The target was a DUF4325 domain-containing protein from Burkholderiales, possibly represented here by a single domain. The site comprised an N-terminal strand, nearby loops and an adjoining helical surface. The binder was a 118-residue nanobody, numbered sequentially rather than by an antibody scheme. All structures and binding effects were computed, not measured, and may be mistaken.

Target sequence: MVNIHIKDLVPSASSYADGEVIFKLISEKVAAGEDVVVSFKEIPATPSAFINSAFVRLLEVTSIQNIQQHLKIVDSTKFINDLIKSRLLFASTRH

Starting nanobody: QVQLQESGGGLVQPGGSLRLSCAASGSTSNIVLMGWYRQVPGKERELVATIDNDDDTDFADSARGRFTISRGNAKNTVYLQMNNLKPEDTAVYYCWSISRGRRYTRTWGQGTQVTVSS

In silico complex, binder last:
């Protein structure tokens, strides 16, 4: 199991580039079926660009089912949770 | 624990080039990602470039096409080659790394000043 605290690793969850850092840390683990926990502690808001690069991009390397089973988002607001879920679902239905 | 030491900053004219170096020491076998952030006074640090253990690189849009990032033969040193420098590239450049462990952790270097001015 891998634990990622976004605030501890990147200066802010505010850009596509910051999200790519998170993606690089989690993508192979999630694709291999290892459980990954990502914490939004101390991050009250994030733009869709961060969500797209960190999490939606996982669909390039694995299935939505594998993501739902092995990626857990914690310490996040309902808005962030809903944004992640809606972006992943929308992206997964286009292919 | 990891320590990072930057070097190579300085004053350069617009259009010029600089090469920054970052030497890592300590528990370097745990490093999974290295790279560079920069900070203009009064602004947040912003990503410039990253390199992973497979030498896969990523760049911020402001750096893509002008900067390259590479790793030295010993793998503990990372270079940022900055070409066609512009006044807006003036900042403190921080080497940065992420290490694996029970929890992933981050290390910042002390920073090196890059000033692009005539």
């Amino acid at each position: 199991m891998v634990n990622i605290h976004i605030k501890d690793l990147v200066p802010s969850a505010s850009s596509y580039a910051d999200g790519e850092v998170i993606f690089k840390l989690i993508s192979e683990k999630v694709a291999a079926g290892e459980d990954v926990v990502v914490s939004f502690k101390e991050i009250p808001a994030t733009p869709s660009a961060f969500i797209n690069s960190a999490f939606v991009r996982l669909l390039e390397v694995t299935s939505i089912q594998n993501i739902q089973q092995h990626l857990k988002i914690v310490d996040s607001t309902k808005f962030i949770n809903d944004l992640i879920k809606s972006r992943l679902l929308f992206a997964s239905t286009r292919h | 624990q990891v320590q990072l030491q930057e070097s190579g900053g300085g004053l350069v004219q617009p259009g010029g080039s600089l090469r920054l170096s970052c030497a890592a020491s300590g528990s370097t076998s745990n490093i999974v990602l290295m790279g560079w952030y920069r900070q203009v006074p009064g602004k947040e640090r912003e990503l410039v470039a990253t390199i992973d253990n497979d030498d896969d690189t990523d760049f911020a849009d402001s750096a893509r096409g002008r900067f390259t990032i590479s790793r030295g033969n010993a793998k503990n040193t990372v270079y940022l080659q900055m070409n066609n420098l512009k006044p807006e590239d003036t900042a403190v450049y921080y080497c940065w790394s992420i290490s694996r462990g029970r929890r992933y952790t981050r290390t910042w270097g002390q920073g090196t000043q890059v000033t692009v001015s005539s």

In the starting model, the binder's CDR3 lay across target strand residues V2, I4 and H5 and helical residues L9, V21 and L25. CDR1 reached target V21, CDR2 aspartates paired with target K24, and the framework met target P11, S12, A17 and D18. Each candidate carried one swap in the best design so far.

## Candidate 1: Y104Q

Binder Y104, in CDR3, rested against target V2, I4, L9 and L25. With Y104Q, the binder was predicted to bind less tightly. No reliable pose emerged; glutamine probably covered this hydrophobic patch less well than an aromatic ring.

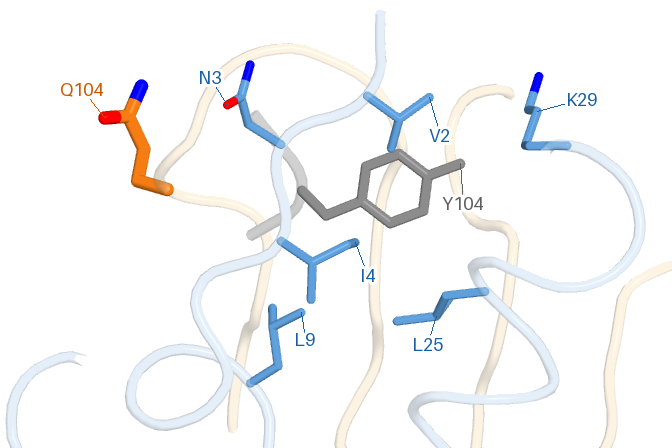
Y104Q overlaid on the earlier pose near target V2, I4, L9 and L25, with the old side chain gray, the new one orange and target residues blue. Each close-up shows one of several predicted models, with close polar atoms joined by dashes; the discussion ignores those that don't recur across predictions.

## Candidate 2: I98F

Binder I98, also in CDR3, contacted target L9 and L25. The predicted effect of I98F on binding was a reduction. The pose was uncertain, but phenylalanine may have been the wrong size or shape for the space beside these leucines.

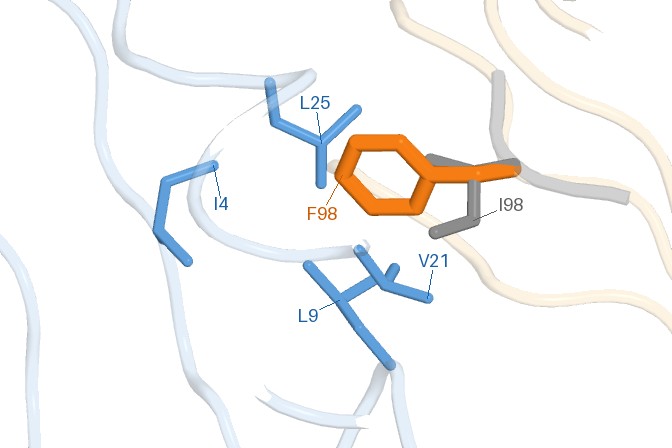
I98F overlaid on the earlier pose near target L9 and L25.

## Candidate 3: Y104R

Arginine replaced the binder tyrosine covering target V2, I4, L9 and L25. Y104R was predicted to reduce affinity. The complex could not be modelled reliably, and a charged group would likely be poorly accommodated among these nonpolar residues.

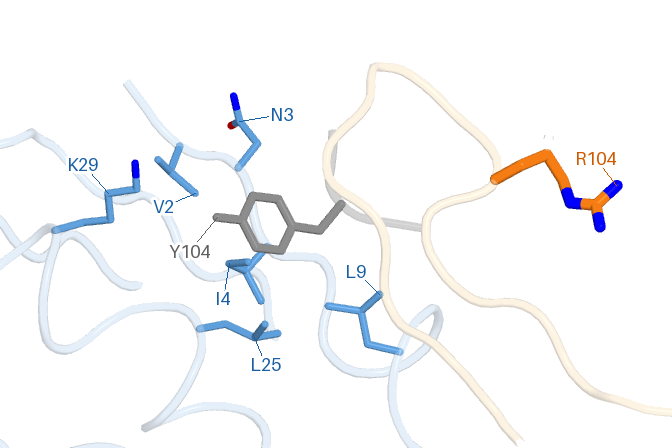
Y104R overlaid on the earlier pose near target V2, I4, L9 and L25.

## Candidate 4: L33G

Binder L33, in CDR1, leaned on target V21. The predicted binding of L33G was judged worse than that of the best design so far. Its placement was unresolved; removing the side chain presumably sacrificed nonpolar contact with the helix.

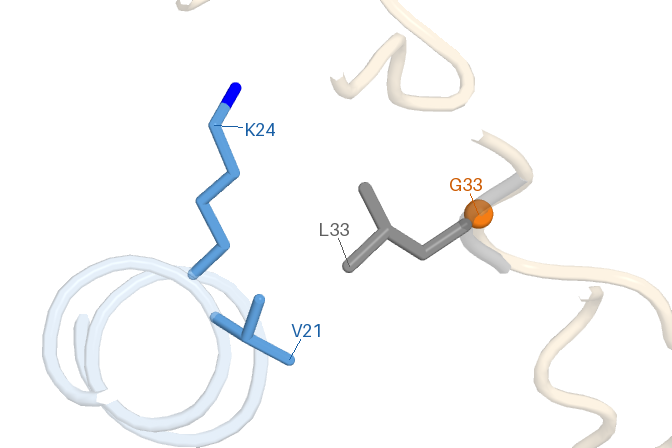
L33G overlaid on the earlier pose near target V21 and K24.

## Candidate 5: L33V

The same binder leucine, next to target V21, was shortened to valine. In the L33V variant, predicted recognition of the target was about unchanged, and L33 was kept. A smaller hydrophobic group may suffice, although the pose was too uncertain to confirm this.

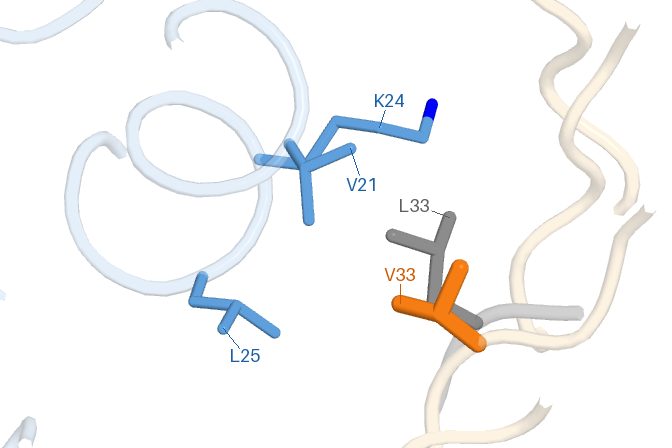
L33V beside target V21, K24 and L25.

## Candidate 6: L33K

Lysine was next placed at this contact with target V21. With L33K, the binder was expected to bind less tightly. No dependable pose was found, but a positive charge could be unfavorable beside nonpolar V21 and the target's own K24.

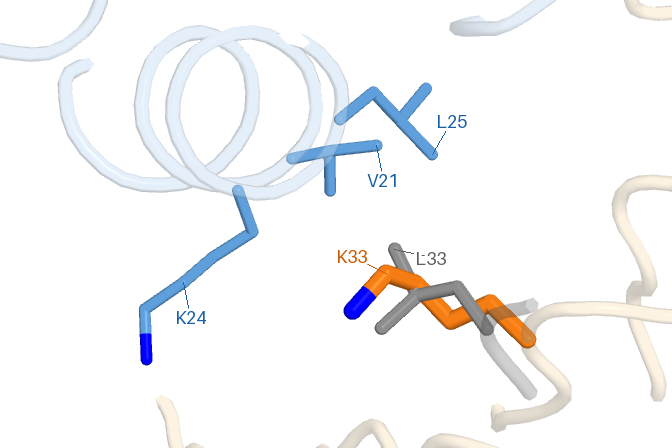
L33K beside target V21, K24 and L25.

## Candidate 7: D56T

Binder D56, in CDR2, only grazed target K24. The computed effect of D56T was roughly neutral, and it was not adopted. Threonine remained equally peripheral, while binder L33 gained contact with K24. The charge at position 56 seemed dispensable.

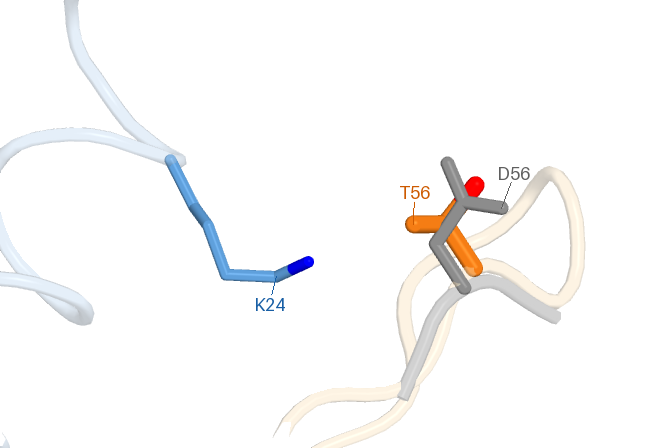
D56T beside target K24.

## Candidate 8: R102P

Binder R102, in CDR3, made marginal contact with target N3. R102P was predicted to enhance affinity and was carried forward. Proline stayed just as marginal, while binder L33 gained contact with target L25. Proline restricts backbone motion and may have steadied CDR3 beside the target strand.

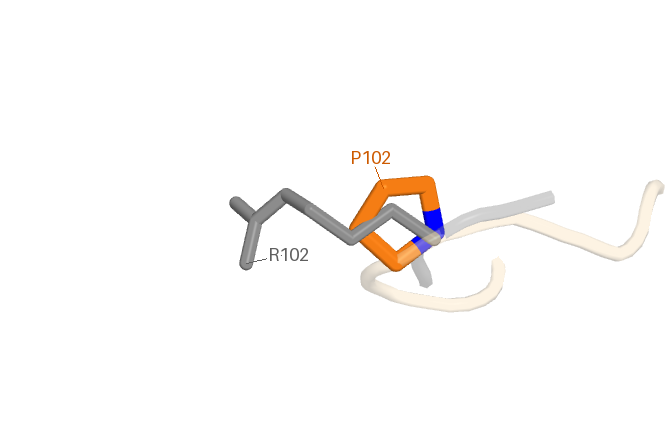
R102P, with no target residue close enough to be drawn.

## Candidate 9: Y104D

Binder Y104 now covered target V2, I4, L9 and L25 and shared a backbone hydrogen bond with N3. The predicted binding of Y104D was judged far worse. No credible pose remained; short, charged aspartate would likely leave the patch uncovered and be costly to bury.

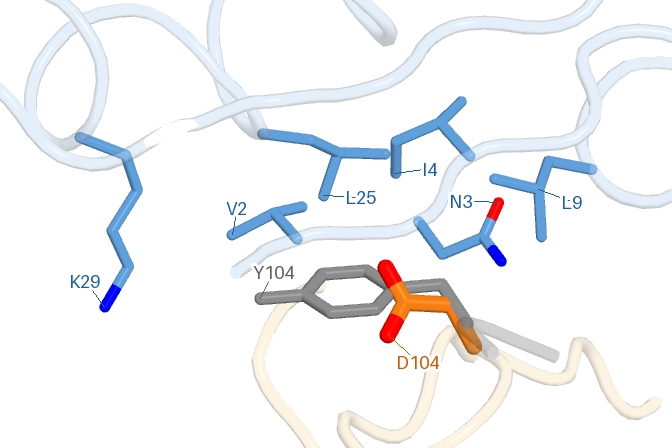
Y104D overlaid on the earlier pose near target V2, N3, I4, L9 and L25.

## Candidate 10: D56E

Binder D56, still at the fringe of target K24, was lengthened to glutamate. In the D56E variant, predicted recognition was essentially intact, and D56 was retained. The extra reach produced no closer contact, consistent with a tolerant edge position.

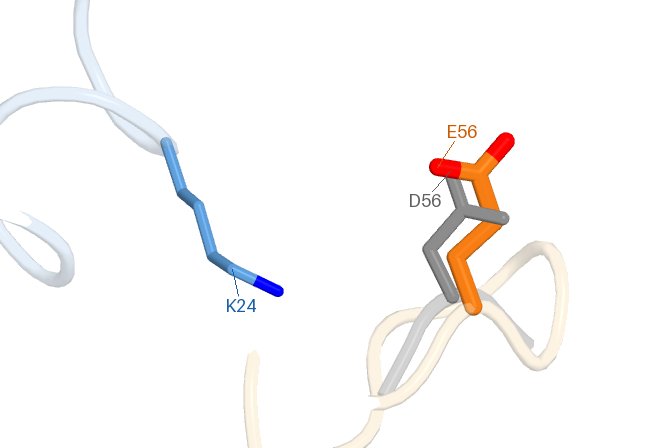
D56E beside target K24.

## Candidate 11: Y104R

Y104R was revisited with P102 present, removing the ring from target V2, I4, L9 and L25. The binder was predicted to bind much less tightly. The pose was again unreliable. As with aspartate, losing the ring and adding charge probably disrupted the hydrophobic contact.

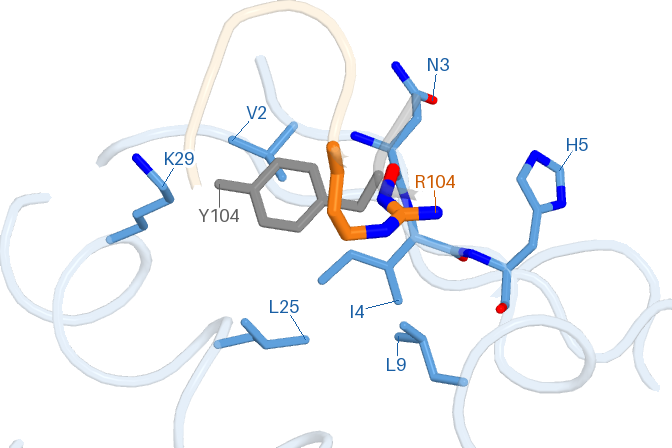
Y104R beside target V2, N3, I4, L9 and L25.

## Candidate 12: L33S

Binder L33 at this stage lay against target K24 and L25. The predicted effect of L33S was weaker binding. Although no pose was trustworthy, the result with small, polar serine fitted a preference for hydrophobic side chains, valine alone having been tolerated.

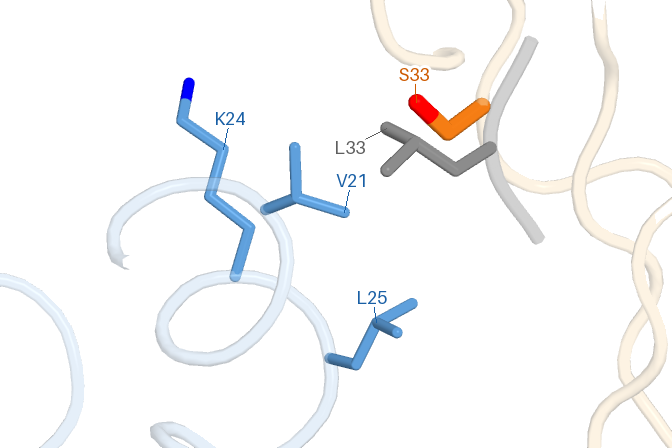
L33S beside target V21, K24 and L25.

## Candidate 13: I98L

Binder I98, against target L9 and L25, was exchanged for its isomer leucine. I98L was predicted to reduce affinity sharply, and its placement was uncertain. Together with I98F, this suggested that hydrophobicity was insufficient and that isoleucine's β-branched shape mattered.

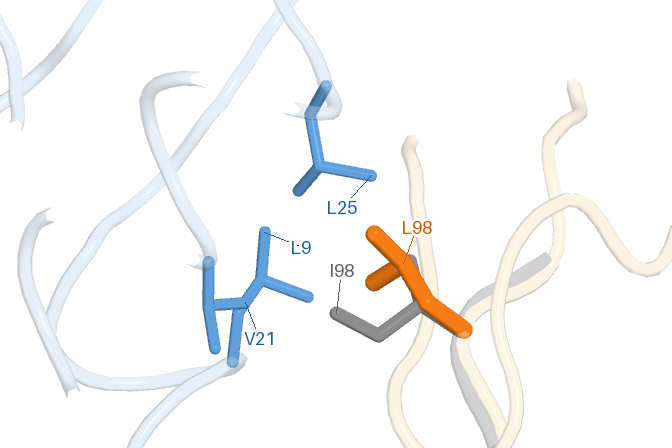
I98L overlaid on the earlier pose near target L9, V21 and L25.

## Candidate 14: R103I

Binder R103, in CDR3, lay against and hydrogen-bonded to target H5 and formed a salt bridge with D8. The predicted binding of R103I was judged about equivalent, and R103 stayed. Isoleucine contacted target N3 and H5, perhaps offsetting the lost polar interactions.

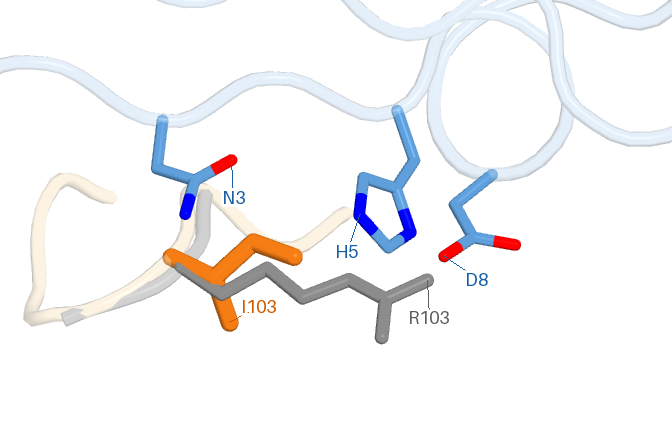
R103I beside target N3, H5 and D8.

## Candidate 15: R106A

Binder R106, in CDR3, touched target L9 and hydrogen-bonded to the D8 backbone. In the R106A variant, predicted recognition was far better, and the swap was kept.

Alanine still touched L9, and binder R103 gained contact with target N3. Binder L33 left target L25, D58 lost its salt bridge to K24, and R103 lost its hydrogen bond to H5. These contacts did not explain the gain, though a small side chain may have relieved crowding.

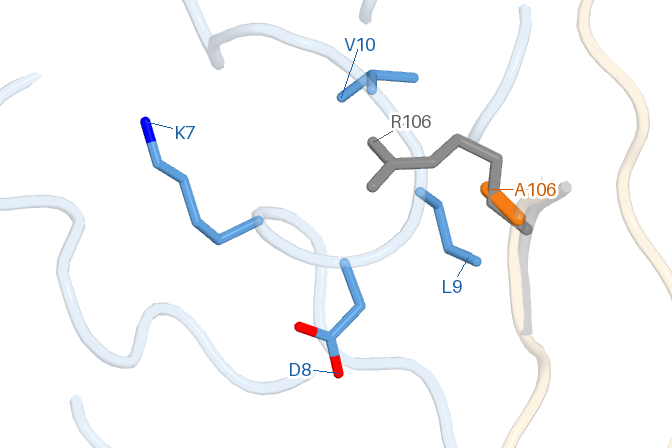
R106A beside target D8, L9 and V10.

## Candidate 16: A106Y

Binder A106, adjoining target L9, was enlarged to tyrosine. With A106Y, the binder was expected to bind much less tightly. No convincing pose emerged. Since both arginine and tyrosine fared worse than alanine, space here was probably limited.

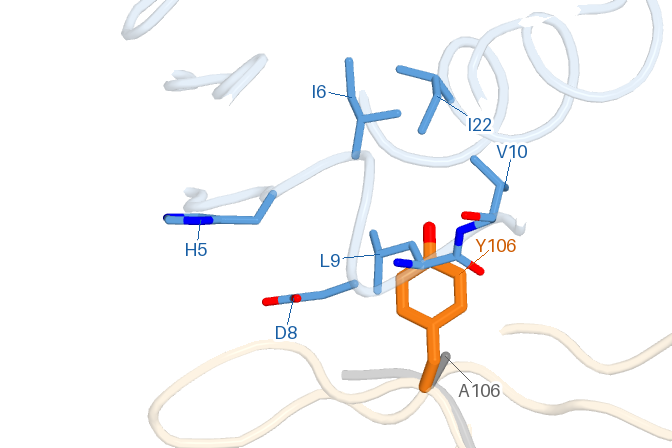
A106Y overlaid on the earlier pose near target D8, L9 and V10.

## Candidate 17: D58I

Binder D58, in CDR2, by now had no persistent target contact. The computed effect of D58I on binding was an improvement, and it was carried forward.

Isoleucine settled against target A17, E20 and V21. Binder L33 regained V21, and the P102 backbone hydrogen-bonded to target N3. Framework residues Y37 and E44 lost hydrogen bonds to target D18 and S12, respectively, and R45 left P11. Added nonpolar contact and removal of a negative charge near E20 plausibly outweighed these losses.

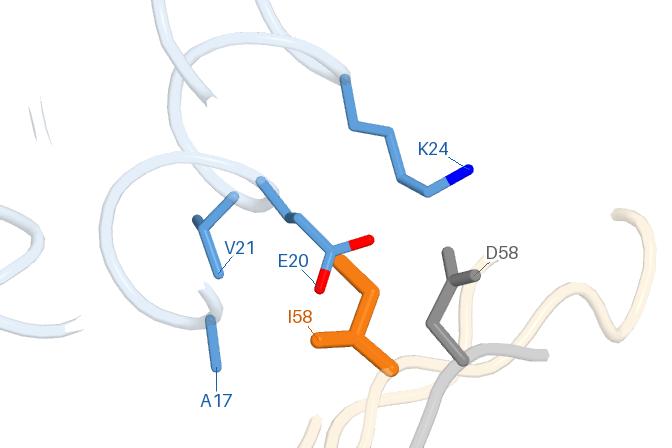
D58I beside target A17, E20, V21 and K24.

## Candidate 18: T50I

Binder T50, in CDR2, only brushed target V21. T50I was predicted to reduce affinity and was dropped. Isoleucine made no firmer contact, while binder I58 lost target A17 and V21, and L33 shifted from V21 to L25. The Y37 and E44 hydrogen bonds returned but apparently could not compensate for the displaced nonpolar contacts.

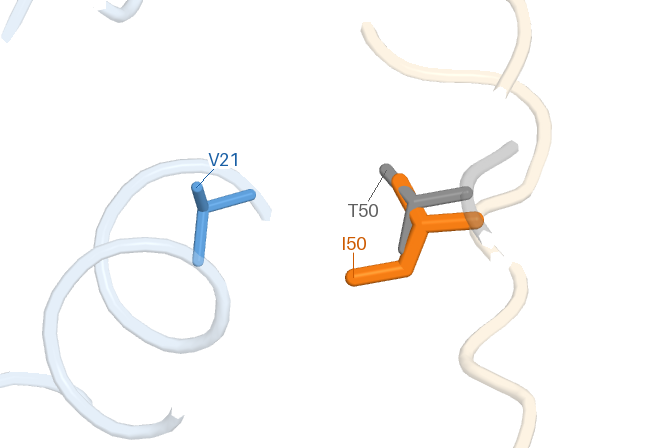
T50I beside target V21.

## Candidate 19: D56G

Binder D56 now formed a salt bridge with target K24. The predicted binding of D56G was judged about equivalent, and D56 was retained. Glycine made no lasting contact, suggesting that the bridge contributed little, perhaps because binder D52 also paired with K24.

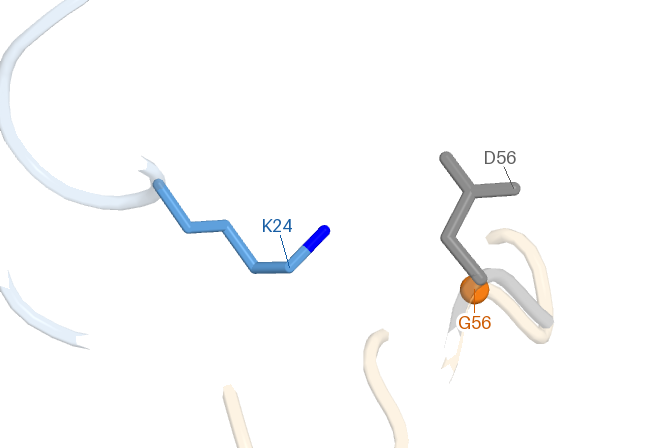
D56G beside target K24.

## Final design

The best design overall combined R102P, R106A and D58I. It was predicted to bind far better than the starting nanobody, with a confidently modelled interface.

Final sequence: QVQLQESGGGLVQPGGSLRLSCAASGSTSNIVLMGWYRQVPGKERELVATIDNDDDTIFADSARGRFTISRGNAKNTVYLQMNNLKPEDTAVYYCWSISRGPRYTATWGQGTQVTVSS

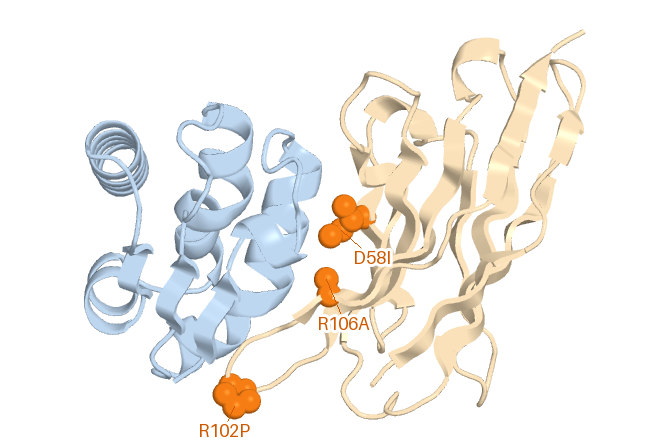
The final complex, with the target pale blue, the binder pale orange and the side chains changed from the start as orange spheres.

## Preferences of the target

The predictions favored close-fitting nonpolar contact with target V2, I4, L9, V21 and L25. Binder position 104 needed its tyrosine over the polar or charged alternatives tried, and position 98 needed isoleucine rather than leucine or phenylalanine. Leucine or, less certainly, valine suited position 33, isoleucine suited 58, and small alanine suited 106. Proline was favored at 102, where the backbone met target N3.

Binder W96 against target L9 and V21, D52 against K24, L47 against A17, and Y37 and W108 against P11 also supported the modelled interface but were never varied. Positions 56 and 103 tolerated losing their salt bridges. The predictions argued against charge or polar substitutes at the hydrophobic contacts, glycine at 33, bulk at 106, and enlarging T50 to isoleucine.